The target is a CatB-related O-acetyltransferase from Enterobacteriaceae.

Target sequence: NGEFDKFAMSEFERSLTLKPFITKPENPIIGNDVWIGNDVVLKGGIAIGDGAVIAANSVVTKDVPPYAIAAGVPAKIIRFRFDSNVIGELLRIKWWNYNYSDLPDNNKCDDINYFVEEMNRLISDGNIQERDYKKFNLSEVFRGL

Starting minibinder sequence: MVKVEKSDKGAIVEFELGDRTVWLYLLKESNGNYRVIKVFISDSSLKIDPDDIEVEIDEDGRVTIRLKR

Co-folded model of the target and the binder:
């Protein structure tokens, strides 16, 4: 029925308290594969998860989870883009780390299951490799400020 | 309040923890157990390593969440 064990929840809350990571981003953190419509307002310090979609004219005041579609003022989660297993596979694969030209055929972009299956095959066979690209050195970025 | 969206090979578990919302993204392993692959919390200042969490979803849909040692 989906009810949560209150004892397990109490232990979970203690874990949150005992293992804090301190991040204080002044700007929003935008994940990969995110689409943001026109005239969207994002509150500072929030995170938009990988694959999220923000509808136009929305005001986003809380974090948006991966592959959620959010809309409104204030924005609320409308639904998720894909079935939970597909979202899980996409988050595991992290397809944005691969060269676009190496990805499965875009002409079948409406069949996300085909995309996931083909990506898993390519990775398992060793027929696709993550892109090799330069990454900004944080000290170099700060030096340019 | 706990929401579970299950599919053949995965689940998303959503629950509230105080004034926060937590989403656990799960893949179902071949042995039937679920593995947490992503934890997302509506308060980005809090982080939990997915590897620190065990989740069971039984045949009745009951969700049990435990912290690993």
């Amino acid at each position: 029925n989906g009810e949560f064990d209150k004892f397990a929840m109490s232990e979970f809350e203690r874990s949150l308290t005992l293992k804090p990571f301190i991040t204080k981003p002044e700007n929003p953190i935008i994940g990969n594969d995110v689409w943001i419509g026109n005239d969207v307002v994002l509150k500072g310090g929030i995170a938009i998860g990988d694959g999220a979609v923000i509808a136009a004219n929305s005001v986003v005041t809380k974090d948006v989870p991966p592959y959620a579609i959010a809309a409104g003022v204030p924005a609320k989660i409308i639904r998720f883009r894909f079935d939970s297993n597909v979202i899980g596979e996409l988050l595991r694969i992290k397809w944005w780390n691969y060269n676009y030209s190496d990805l499965p055929d875009n002409n079948k972009c409406d069949d996300i299951n085909y995309f996931v299956e083909e990506m898993n095959r390519l990775i398992s066979d060793g027929n696709i490799q993550e892109r090799d690209y330069k990454k900004f050195n944080l000290s170099e970025v700060f030096r340019g400020l | 309040m706990v929401k579970v969206e299950k599919s053949d090979k995965g689940a998303i578990v959503e629950f509230e923890l105080g004034d926060r919302t937590v989403w656990l993204y799960l893949l179902k392993e071949s042995n039937g157990n679920y593995r947490v692959i992503k934890v997302f919390i509506s308060d980005s200042s809090l982080k939990i390593d997915p590897d620190d969490i065990e989740v069971e979803i039984d045949e009745d849909g009951r969700v049990t969440i435990r912290l690993k040692r």

All structures and binding outcomes described here were predicted by computation, and none was measured.

## Step 1: F40→L

The change F40→L made predicted affinity fall sharply. On the binder's fourth strand, F40 had rested against target A47, G49, D63, V64, P65 and P66. The leucine variant could not be placed reliably on the target, suggesting that this proline-containing patch needed a broad, flat ring.

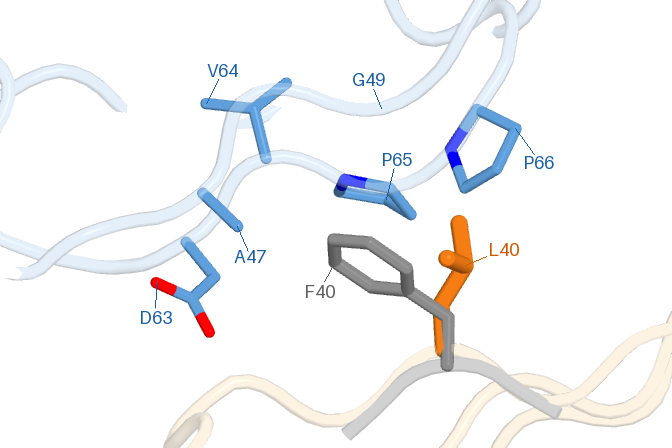
F40→L, overlaid on the earlier pose near target A47, G49 and D63 to P66, with the old side chain gray, the new one orange and target residues blue. Only one of the repeated predictions is pictured each time, with dashes for its possible hydrogen bonds; the discussion ignores those that don't recur across predictions.

## Step 2: F15→L

F15→L was strongly disfavored by the calculation. From the binder's second strand, F15 had touched M9 and F12 on a target helix. Leucine left the binding mode uncertain, perhaps because a smaller side chain could not cover these hydrophobic residues.

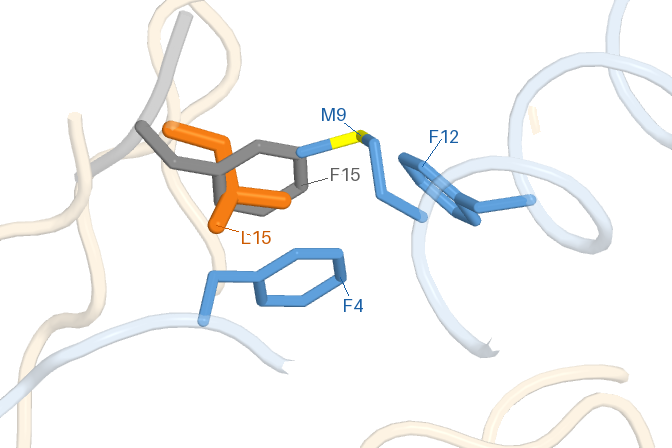
F15→L, overlaid on the earlier pose beside target F4, M9 and F12.

## Step 3: L17→A

L17→A was predicted to be beneficial, and the variant became the incumbent. Also on the second strand, L17 had reached target M9, F12, E13 and L16. Alanine retained only F12, but neighboring binder G18 gained a backbone hydrogen bond to target E13. Removing bulk may have let the backbone settle against the helix.

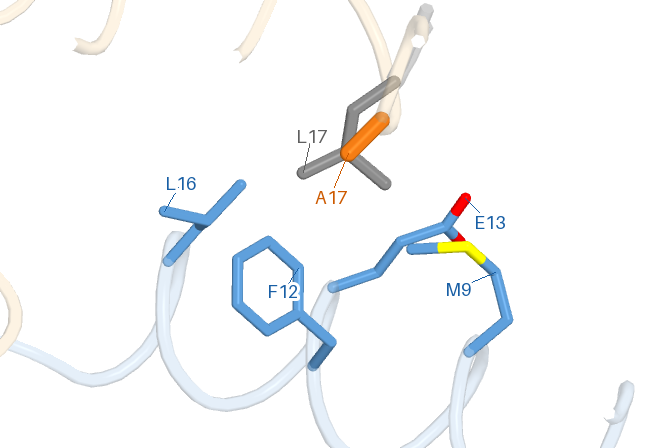
L17→A with target M9, F12, E13 and L16.

## Step 4: K38→E

With K38→E, predicted affinity rose, and this change was carried forward alongside A17. The lysine, on the fourth strand, had leaned on target L91. Glutamate preserved that contact and added a salt bridge to target K94. The new charge pair apparently outweighed both the nearby negative charge of target D50 and the loss of binder F40's contact with target G49.

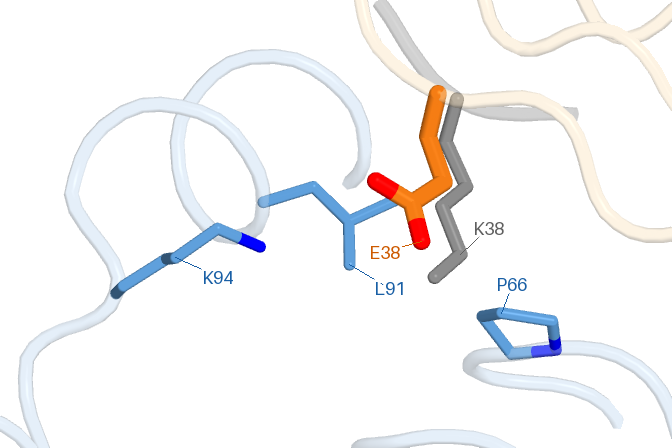
K38→E with target P66, L91 and K94.

## Step 5: E38→M

The predicted effect of E38→M was strongly negative. Methionine touched target P66 as well as L91, but it could not form the salt bridge to K94. Elsewhere, binder S7 lost its hydrogen bonds to target S84 and N85. Extra nonpolar contact seemed a poor exchange for these polar links.

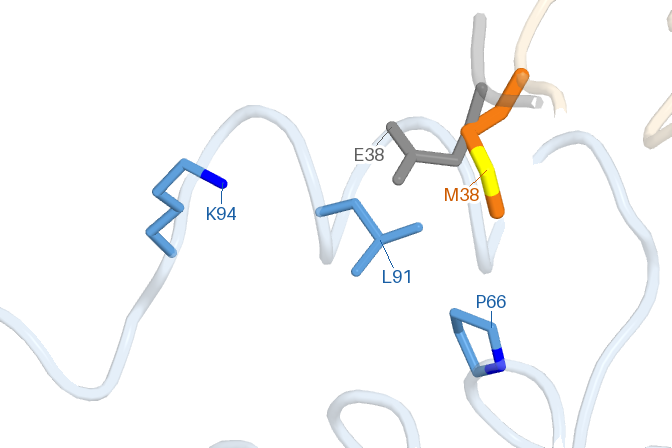
E38→M with target P66, L91 and K94.

## Step 6: F40→N

F40→N was expected to give a much weaker binder than the incumbent. The phenylalanine had covered target D63 through P66, whereas the asparagine variant yielded no dependable model of the complex. A small polar amide probably offered too little surface to the valine and prolines there.

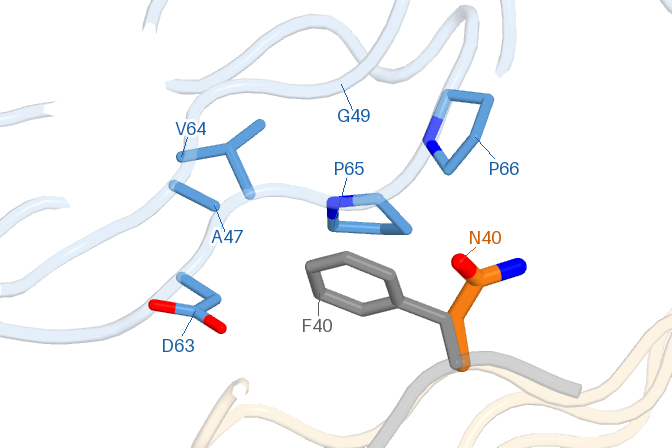
F40→N with target A47, G49 and D63 to P66.

## Step 7: F15→Y

Predicted affinity dropped steeply with F15→Y. Tyrosine kept the contacts with target M9 and F12 and added packing and a hydrogen bond to E13, while binder D43 lost a backbone hydrogen bond to target D63. These contacts did not readily explain so large a decline. Together with step 2, the result suggested a close fit that suited phenylalanine specifically.

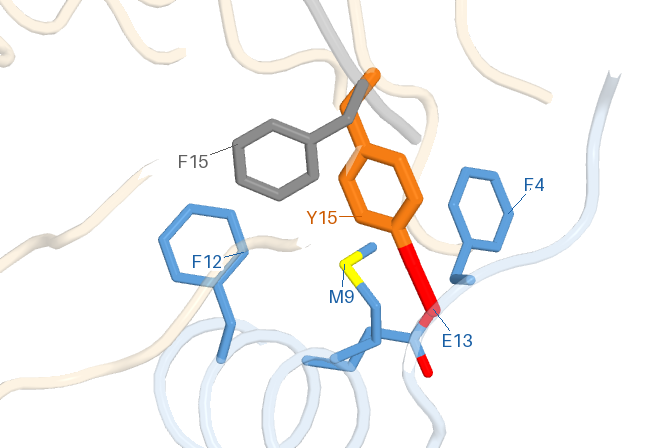
F15→Y with target F4, M9, F12 and E13.

## Step 8: A11→L + I37→V

The calculation disfavored A11→L + I37→V. On the second strand, leucine kept alanine's backbone hydrogen bond to target S84 and also reached target F4. On the fourth, I37 had contacted target L91 and R92, while the shorter valine touched G88 and R92. Losing L91 was a plausible cost, but the two changes could not be judged separately.

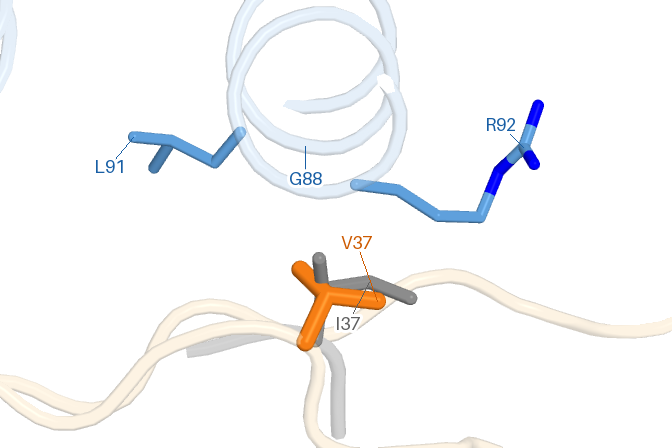
I37→V with target G88, L91 and R92.

## Step 9: A11→V + V22→K

A11→V + V22→K was predicted to be highly deleterious. In the incumbent, the A11 backbone bonded to target S84, and V22, on the third strand, lay against target F12. The variant had no well-defined placement. A charge in that hydrophobic contact may have been responsible, although crowding by the new valine was also possible.

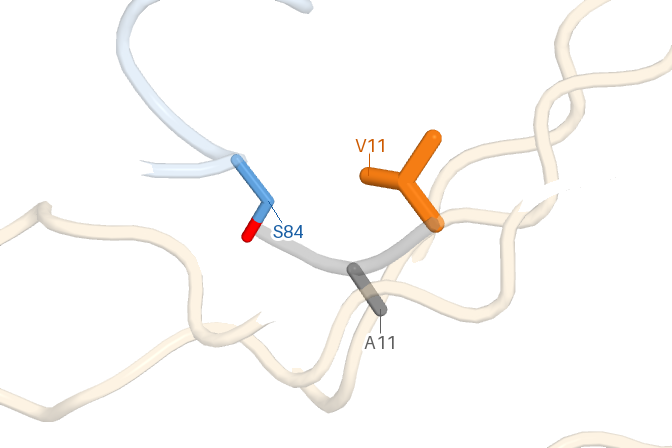
A11→V, overlaid on the earlier pose beside target S84.

## Step 10: I37→F

I37→F lowered predicted affinity. Isoleucine had touched both L91 and R92 on the target helix, but phenylalanine met only R92. A larger and a smaller replacement had now each lost L91, suggesting that isoleucine's shape was what let it reach both residues.

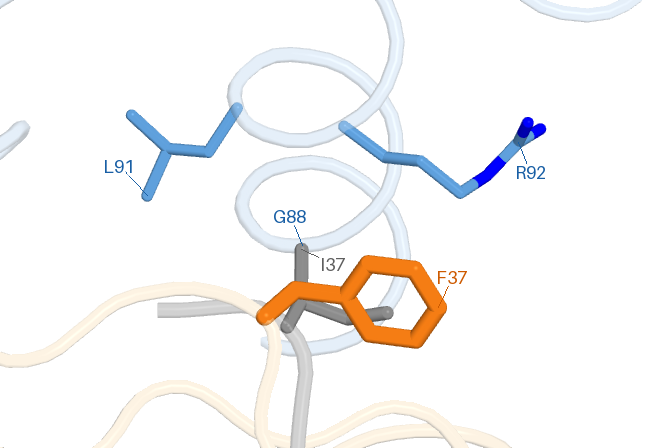
I37→F with target G88, L91 and R92.

## Step 11: L26→F

For L26→F, the predicted effect was large and negative. This third-strand leucine had only grazed target S84, whereas phenylalanine packed against target F4, and binder I12 gained a contact with target I87. The contacts gave no clear reason for the decline, though the larger ring may have strained the binder's own packing.

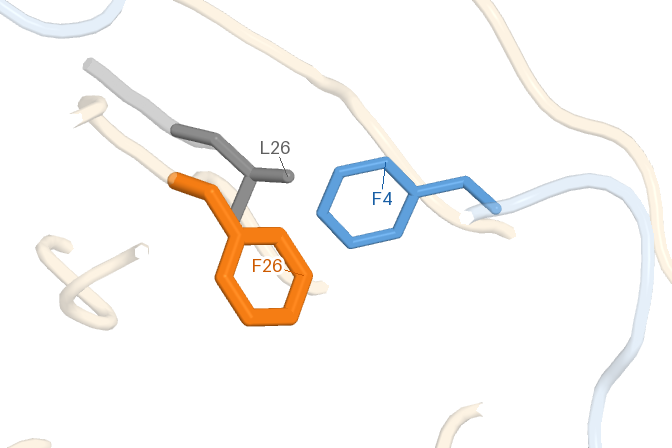
L26→F with target F4.

## Step 12: F40→I

The calculation weighed heavily against F40→I. Where phenylalanine had spanned target D63 to P66, isoleucine left the complex without a trustworthy arrangement. Since leucine and asparagine had fared similarly, hydrophobicity alone seemed insufficient, and the ring's size and flatness probably mattered.

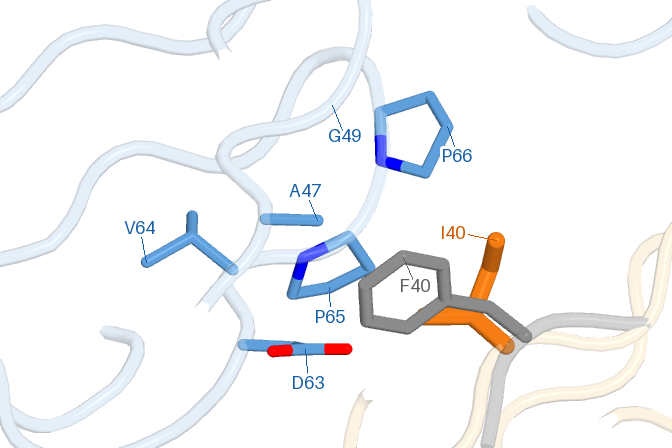
F40→I with target A47, G49 and D63 to P66.

## Step 13: L46→N + I48→H

The variant L46→N + I48→H was expected to bind far more weakly. Both positions lay in a binder loop, with L46 against target L16 and K19 and I48 against target F12. With these more polar side chains, no convincing complex emerged. The loop probably relied on nonpolar packing, though neither change was tested alone.

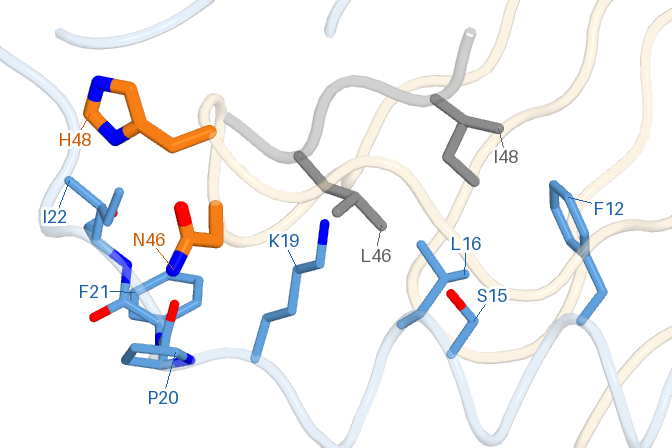
L46→N + I48→H, overlaid on the earlier pose near target F12, S15, L16 and K19 to I22.

## Step 14: E38→W

E38→W brought a steep fall in predicted affinity. Tryptophan still touched target L91 but gave up the salt bridge to K94, and binder S7 again lost its hydrogen bonds to target S84 and N85. Every residue tried at position 38 had contacted L91, so the charge pairing was the likeliest source of glutamate's advantage.

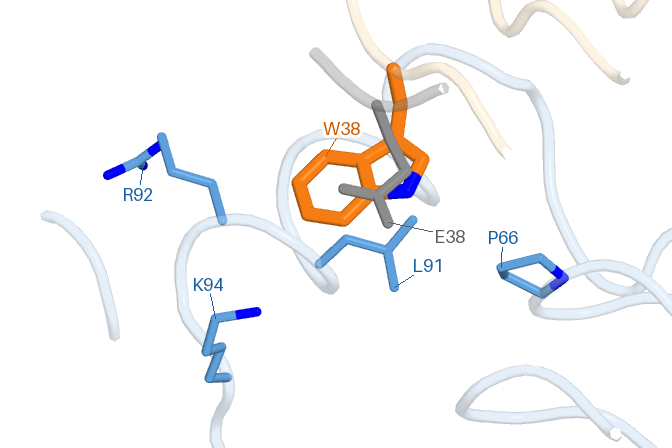
E38→W with target P66, L91, R92 and K94.

## Step 15: Y34→W + K47→Y

Y34→W + K47→Y was favored by the calculation, and both changes entered the incumbent. Position 34, on the fourth strand, made no consistent target contact before or after. In the loop, K47 had only brushed target K19, whereas tyrosine packed against it and formed backbone hydrogen bonds with target T17. Binder S44 and S45 also gained backbone hydrogen bonds to K19, though a few contacts elsewhere were lost.

Replacing a positive charge near the target lysine with a ring may have helped the loop dock. The contacts pointed to Y47, but a contribution from W34 could not be excluded.

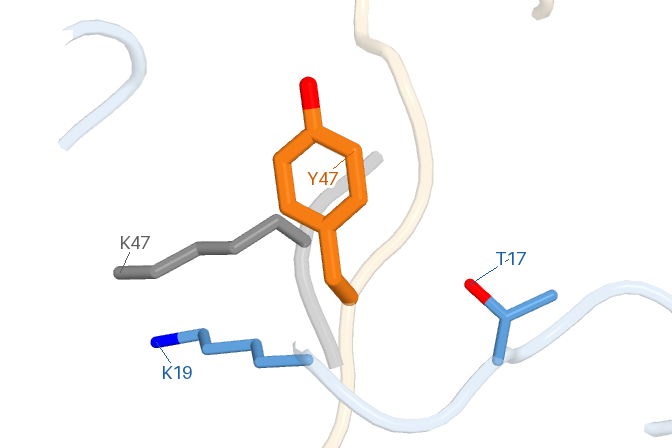
K47→Y with target T17 and K19.

## Step 16: S7→D

S7→D was predicted to be neutral, so the incumbent kept serine. This loop residue had hydrogen-bonded to target S84 and the backbone of N85. Aspartate also bonded to both and packed on N85, but it sat near the like charge of target D83. Binder E5 gained a backbone hydrogen bond to S84, while binder G10 and A11 lost theirs. The gains and losses apparently balanced.

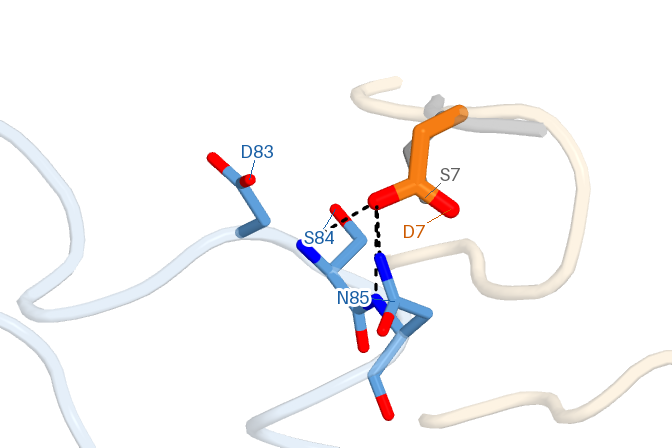
S7→D with target D83, S84 and N85.

## What the predictions favor

The best design came from step 15 and carried L17→A + K38→E + Y34→W + K47→Y. It had a confidently modelled interface and was expected to be a much stronger binder than the starting design.

Final sequence: MVKVEKSDKGAIVEFEAGDRTVWLYLLKESNGNWRVIEVFISDSSLYIDPDDIEVEIDEDGRVTIRLKR

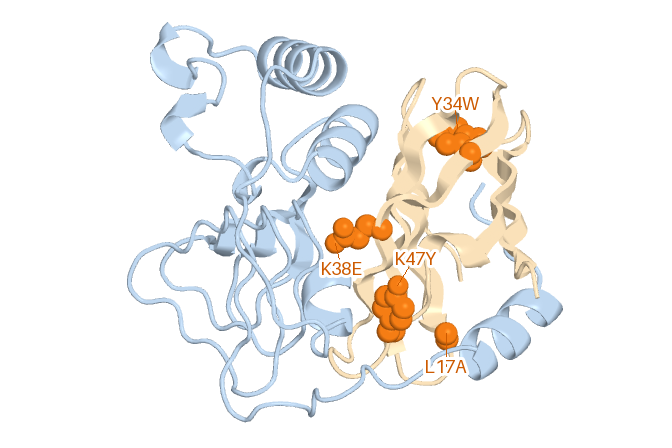
The final complex, with the target pale blue, the binder pale orange and side chains that differ from the start as orange spheres.

The predictions favored phenylalanine at two binder positions: 40, over target D63 to P66, and 15, against target F4, M9 and F12. Binder V22, L46 and I48 added nonpolar packing around target F12 and L16, while a small residue at 17 seemed to leave room for a backbone bond to target E13. Binder W23 and Y25 covered target P65, P66, I77, I87 and L91, though neither was varied.

Near target L91 and K94, the calculation preferred isoleucine at binder position 37 and glutamate at 38. Hydrogen bonds secured the edges, with serine or aspartate at 7 facing target S84 and N85, and the loop bearing Y47, introduced together with W34, lying along target T17 and K19.

The predictions argued against replacing either key phenylalanine, exchanging E38 for a hydrophobic residue, or putting a ring at 26 or 37. Paired changes also cautioned against polar side chains at 22, 46 and 48. Overall, the modelled target rewarded well-fitted shapes, complementary charge and backbone hydrogen bonds more than added bulk.